# A nanobody against a TerB family tellurite resistance protein

An aspartate with arginines for neighbours marks the largely helical site on this target, a TerB family tellurite resistance protein from Mycoplasmatota. Nothing was measured: every structure and outcome here is a computational prediction.

Target sequence: MVAVDGEPTIFEQRILNMMLAEVGDDIINEYTFSLSSDLDVTIDFFVNSPKTVRHIVLLNLLKLSMFDDLYNTSEHFFLDNLRRQFKITNAKRKELMQLIFDERDWHEKAKRTVLE

Starting nanobody: QVQLVESGGGLVQAGGSLRLSCTASGRSIDDLEVAWFRQAPGKEREFLATVLGDDGRAYYMDSVKGRFTISRDKGKNTVYLQMDSLKPEDTAVYYCTAYDDDPSDNQYWGQGTQVTVSS

In silico complex, binder last:
Amino acid sequence: MVAVDGEPTIFEQRILNMMLAEVGDDIINEYTFSLSSDLDVTIDFFVNSPKTVRHIVLLNLLKLSMFDDLYNTSEHFFLDNLRRQFKITNAKRKELMQLIFDERDWHEKAKRTVLE
Amino acid sequence: QVQLVESGGGLVQAGGSLRLSCTASGRSIDDLEVAWFRQAPGKEREFLATVLGDDGRAYYMDSVKGRFTISRDKGKNTVYLQMDSLKPEDTAVYYCTAYDDDPSDNQYWGQGTQVTVSS
């Protein structure tokens, strides 16, 4: 029976790796014993983090999702659920998304400016 | 309570154009973050484009940037998706969605409209 266990998807594994990069080596070593629940443990860590940290994590995860051409409904619902767990308002999520798109627009303008 | 209705889908030749409509009721589109998703056969829905902020700026995924354009008609409470230079891989059911800004924090989906691009 292959499909019944809760193994992380490729997307969930990328999310876990990104979140662990924000944590630091000392804390990662404390959590190396986790199994299929590494993502849940990491989420719990950030839920209890300061608001600024929670905003930064969500910003980076949104950016990763938007730039890799794999932003589907599963990723959308996962990130929206994460936002709610982080107690981040939809208005703030919109501000974070605007930053991501503005960065893309700036890079495109910079590239165009250099090439002209 | 917000309701969204998509329309304007149909059959079109490759290289052609279609304009989709997403008409909202219950709230002004000025108070909603409206986005477009599509679902190709056998795939999950994927995000395409959104209108963010009060100024109505639109943002697009690279796969549609330059070919698709979002616009709004406040008088009809409708968001449009102008789709130009259509390709067979654009064949999908197109959905609009909207986030209601604080305090409700709700997300709403339309029923979808079929777009078929023939080669």

Numbering is sequential along each chain, with no antibody scheme. At the start, the nanobody's framework lay against target Y71 and T73, CDR2 covered target M97, Q98 and F101, and CDR3 faced that aspartate, target D80. Each variant was built on the running best and compared with it.

## R57V and Y99R

This pair was predicted to strengthen binding greatly. In CDR3, tyrosine 99 had hydrogen-bonded to target D80; arginine formed a salt bridge instead, despite nearby target R83, R84 and R93. In CDR2, valine gave up R57's salt bridge to target D102. The new charge pair plausibly helped, though neither change was tested alone. Both were kept.

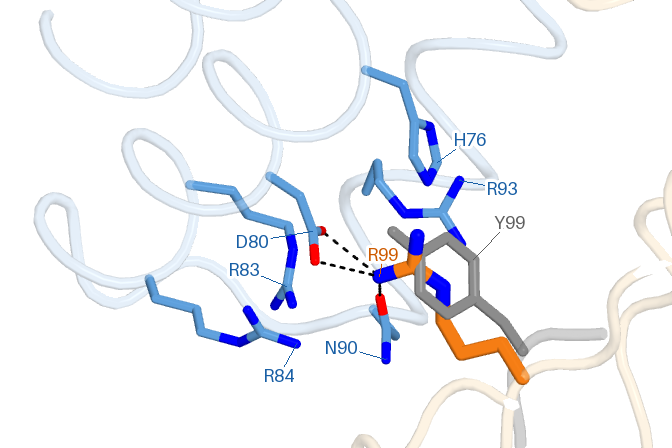
Y99R beside target D80, R83, R84 and R93, with the old side chain gray, the new one orange and target residues blue. Here and below, any dashes link polar atoms that lie close in one sampled model; the text goes by what most predictions agree on, which may be fewer bonds.

## L52Q and Q107N

The variant was expected to be a weaker binder. Glutamine at CDR2 position 52 touched target K94, abandoning leucine's packing on target M97 and Q98. The shorter amide at CDR3 position 107 hydrogen-bonded to target D80 rather than H76. Lost nonpolar contact may have mattered. Neither change was kept.

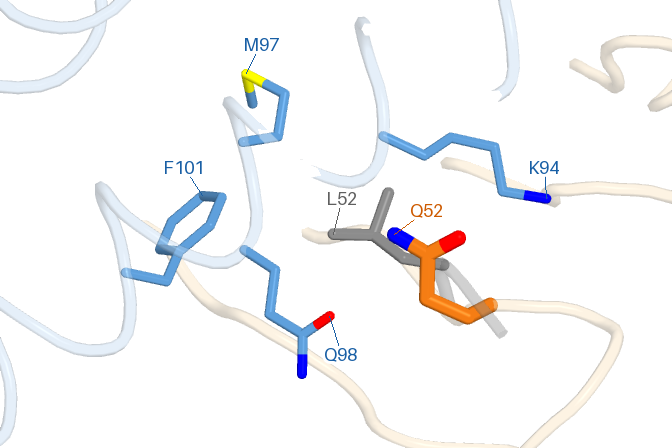
L52Q near target K94, M97, Q98 and F101.

## R99D and Q107E

These acids were predicted to weaken binding and were dropped. E107 retained the hydrogen bond to target H76, but D99 paired with target R93 instead of D80, and the nanobody's D102 lost its hold on target N90 and A91. Target R93 seemed a poor substitute partner.

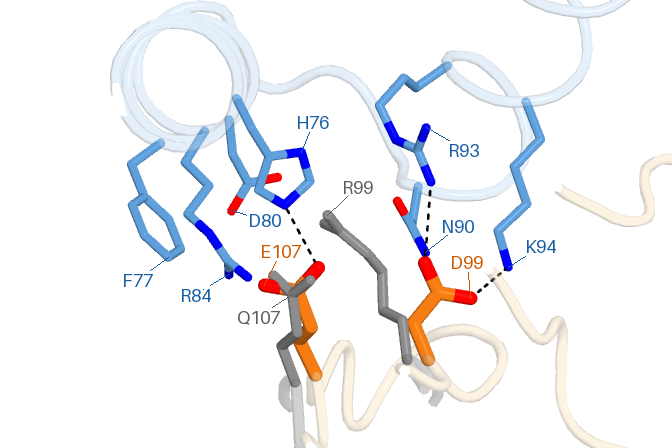
R99D and Q107E near target H76, D80 and R93.

## D102N and D105S

Weaker binding was predicted for these CDR3 changes, so both aspartates stayed. N102 lost the hydrogen bonds to the backbone of target N90 and A91, while S105 lost the salt bridges to target R83 and R84. Backbone amides and arginines both suit a carboxylate, which may explain the cost.

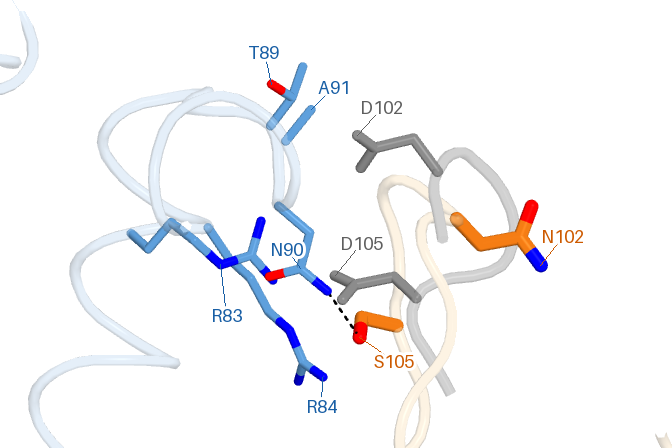
D105S and D102N near target R83, R84, N90 and A91.

## E33V, T50R and D100G

A much weaker binder was expected, and the variant was discarded. No reliable pose emerged. E33, in CDR1, had formed a salt bridge with target R93, which valine could not supply; T50 and D100 had made little or no contact.

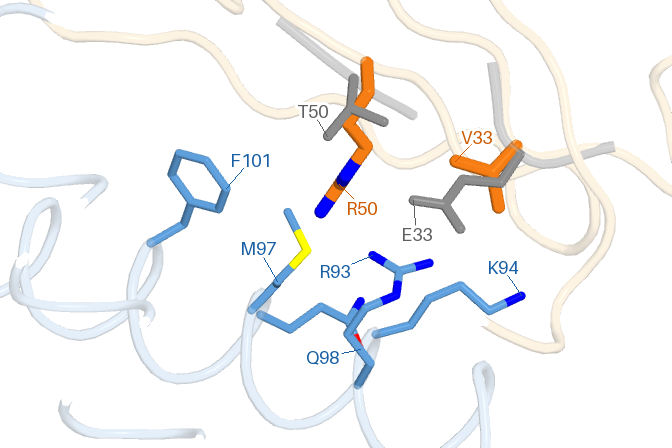
E33V and T50R laid onto the earlier pose, near target R93, K94 and M97.

## L52Q and D100Q

Together these were predicted to weaken binding sharply and were set aside. Q52 again left target M97 and Q98. The backbone of Q100 gained a hydrogen bond to target N90, but the nanobody's D105 lost one. These shifts did not fully explain so large a drop.

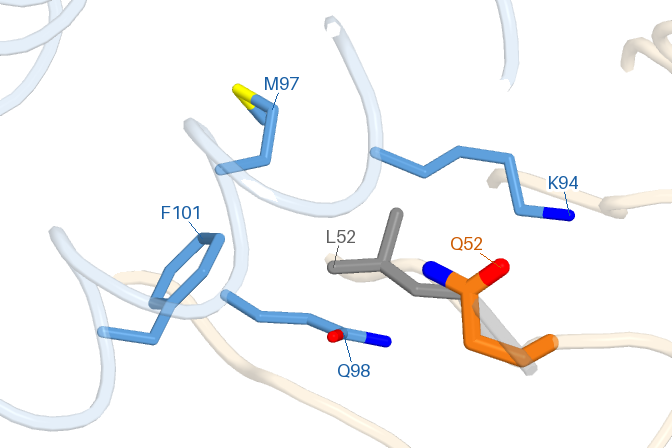
L52Q beside target K94, M97 and Q98.

## Y59L and R99K

This variant was expected to be a stronger binder and became the running best. Leucine at CDR2 position 59 packed on target M97 and F101, where tyrosine had met Q98 and F101. K99 kept the bridge to target D80 and no longer lay close to target R93. Better nonpolar fit, less repulsion or both could account for the gain.

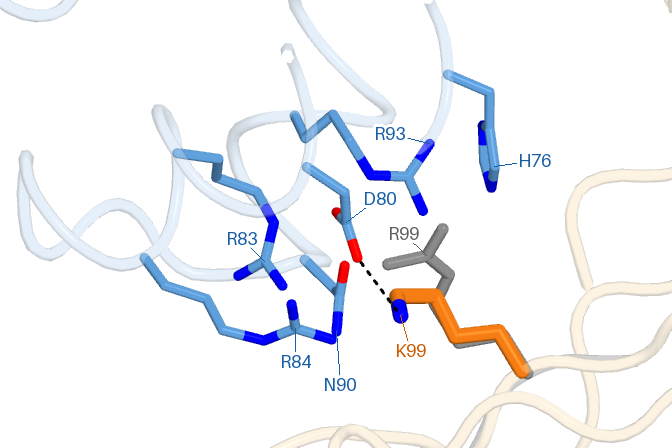
R99K among target D80, R83, R84 and R93.

## L59Y and K99E

Binding was predicted to weaken markedly, and the running best stood. Y59 lost contact with target M97, while E99 exchanged target D80 for R93. An acid at 99 again appeared a poor match, despite the surrounding arginines.

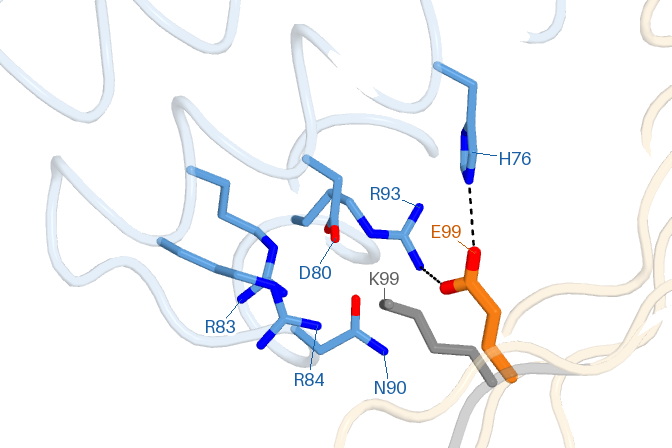
K99E near target H76, D80 and R93.

## L59A, K99R and D105G

The trio was expected to make a much weaker binder and was not kept. R99 preserved the bridge to target D80, but alanine no longer reached target M97, and glycine lost the bridges to target R83 and R84. The two truncations were the likelier causes.

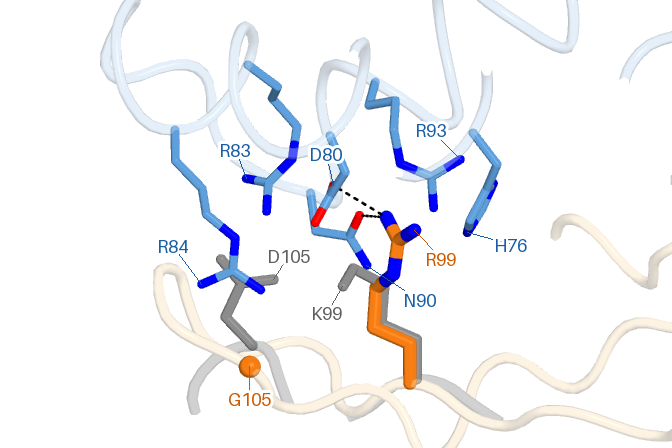
K99R and D105G near target D80, R83 and R84.

## L52F, L59Y and K99R

These changes were predicted to weaken binding and were dropped. F52 packed on target K94 and Q98, replacing a backbone hydrogen bond to K94. Y59 left target M97, and R99 held target D80 but approached R93 again. Undoing the earlier pair may have outweighed any new packing.

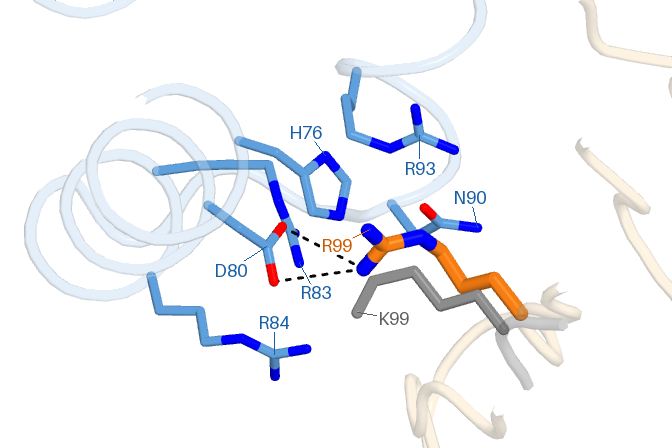
K99R beside target D80, N90 and R93.

## L59Y and K99Q

The prediction was for a much weaker binder, so neither change stayed. Y59 packed only on target F101. Neutral Q99 still touched target N90 but lost the bridge to D80, suggesting that this attraction was worth some repulsion from the arginines.

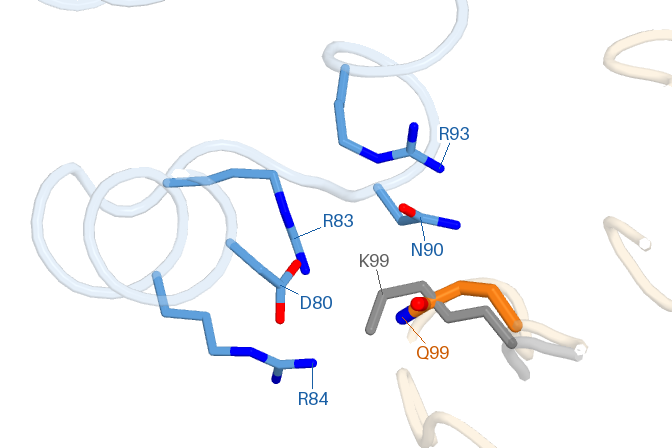
K99Q near target D80 and N90.

## E33P, D100H and D101E

This set was predicted to weaken binding severely and was discarded. Its placement on the target was uncertain. Proline removed the acid that had paired with target R93, while the two CDR3 aspartates had only grazed target N90 and K94. Altered loop shapes were another possible cause.

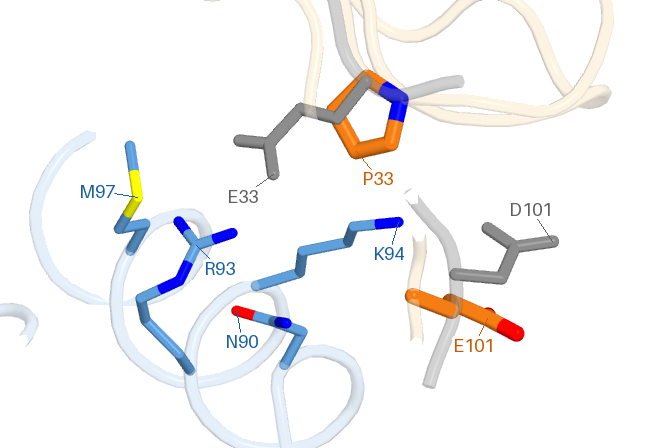
E33P and D101E laid onto the earlier pose, near target N90, R93 and K94.

## E33A, D102G and D105L

Far weaker binding was expected, and no dependable pose was found. The changes removed acids that had held, respectively, target R93, the N90–A91 backbone, and R83 and R84. That probably cost too much charge complementarity, and all were dropped.

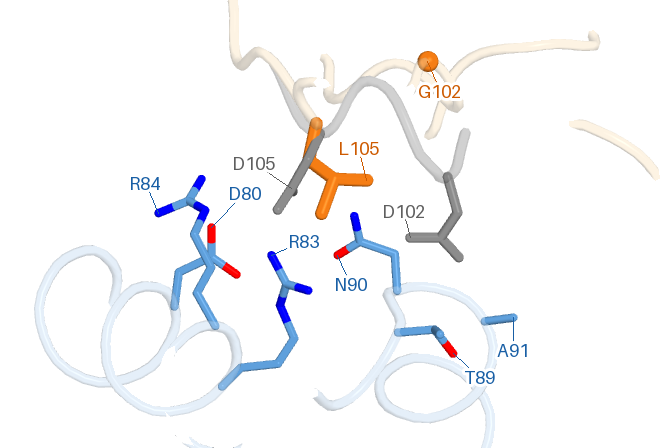
D105L and D102G laid onto the earlier pose, near target R83, R84 and N90.

## L52F, L59Y and K99D

The variant was expected to be a much weaker binder and was set aside. F52 again packed on target K94 and Q98, Y59 left target M97, and D99 turned from target D80 to R93. The matching variant with R99 had suffered less, pointing to the acid as the extra cost.

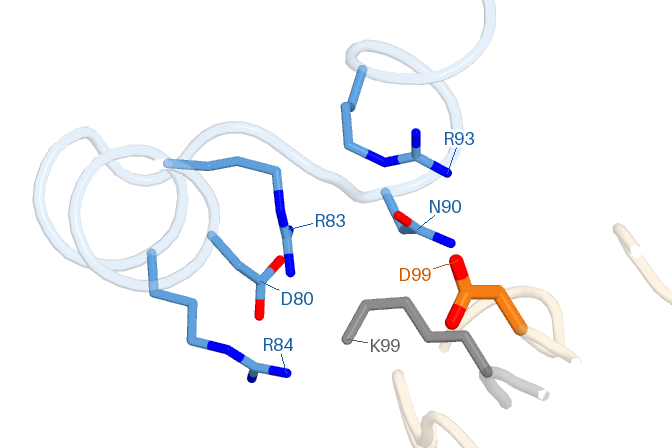
K99D near target D80 and R93.

## V57S, K99L and D102L

A large weakening of binding was predicted, and none of these was kept. The pose shifted, breaking the nanobody E33's bridge to target R93. L99 lost target D80, and L102 packed on target K87 and T89 without the former hydrogen bonds. Position 57 remained marginal. Leucines seemed ill suited to this polar patch.

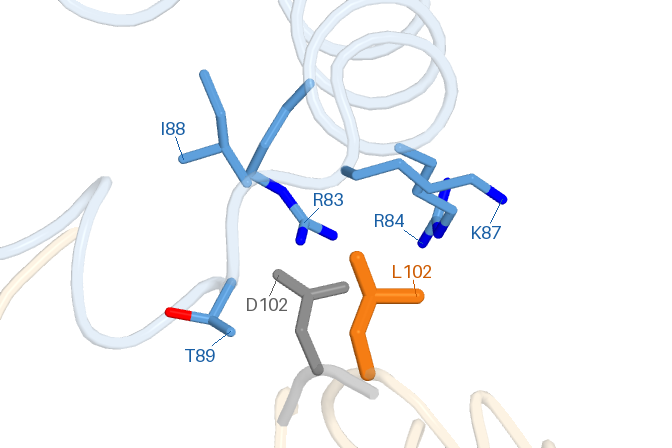
D102L near target K87 and T89, with the old binder laid onto the new pose.

## L52F, V57T and D102E

These changes were predicted to strengthen binding and were all kept. The longer E102 reached target R83 for a salt bridge while still hydrogen-bonding to target N90. F52 packed on target K94, which also gained bridges from the nanobody's D54 and D55; T57 made only glancing contact. The added charge pairs plausibly helped, but no change was isolated.

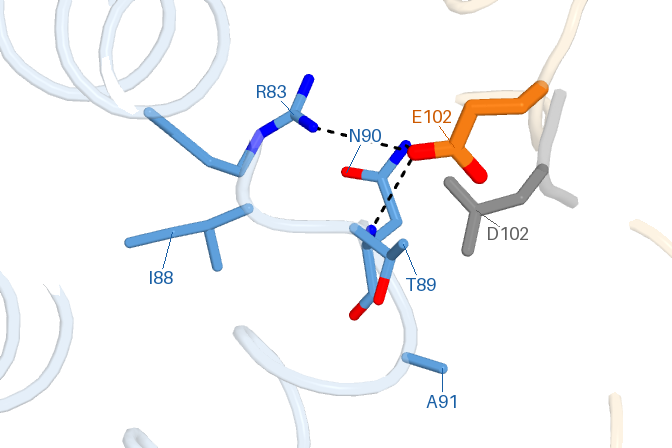
D102E near target R83, T89 and N90.

## The final design

That variant was the best overall, carrying L52F, R57T, Y59L, Y99K and D102E relative to the start. It had a confidently modelled interface and was expected to be a much stronger binder than the starting nanobody.

Final sequence: QVQLVESGGGLVQAGGSLRLSCTASGRSIDDLEVAWFRQAPGKEREFLATVFGDDGTALYMDSVKGRFTISRDKGKNTVYLQMDSLKPEDTAVYYCTAKDDEPSDNQYWGQGTQVTVSS

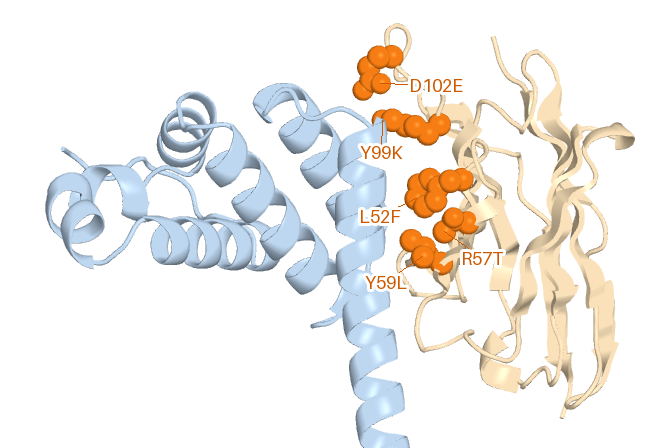
The final complex, with the target pale blue, the nanobody pale orange and side chains that differ from the start as orange spheres.

## What this target wants

The predictions favored a positive side chain at nanobody position 99, facing target D80, with lysine in the best designs. Around it they favored acids: E102 for target R83 and N90, D105 for R83 and R84, and E33 for R93. Leucine at 59 suited target M97 and F101, and phenylalanine at 52 fitted against target K94. The unchanged framework supplied backbone hydrogen bonds from R45 and F47 to target T73 and Y71, and salt bridges from D62 and K65 to target R104 and D105.

The predictions argued against an acidic or neutral residue at 99, glutamine at 52, and removing the acids at 33, 102 or 105. Because changes always came in groups, most of these preferences remain inferences.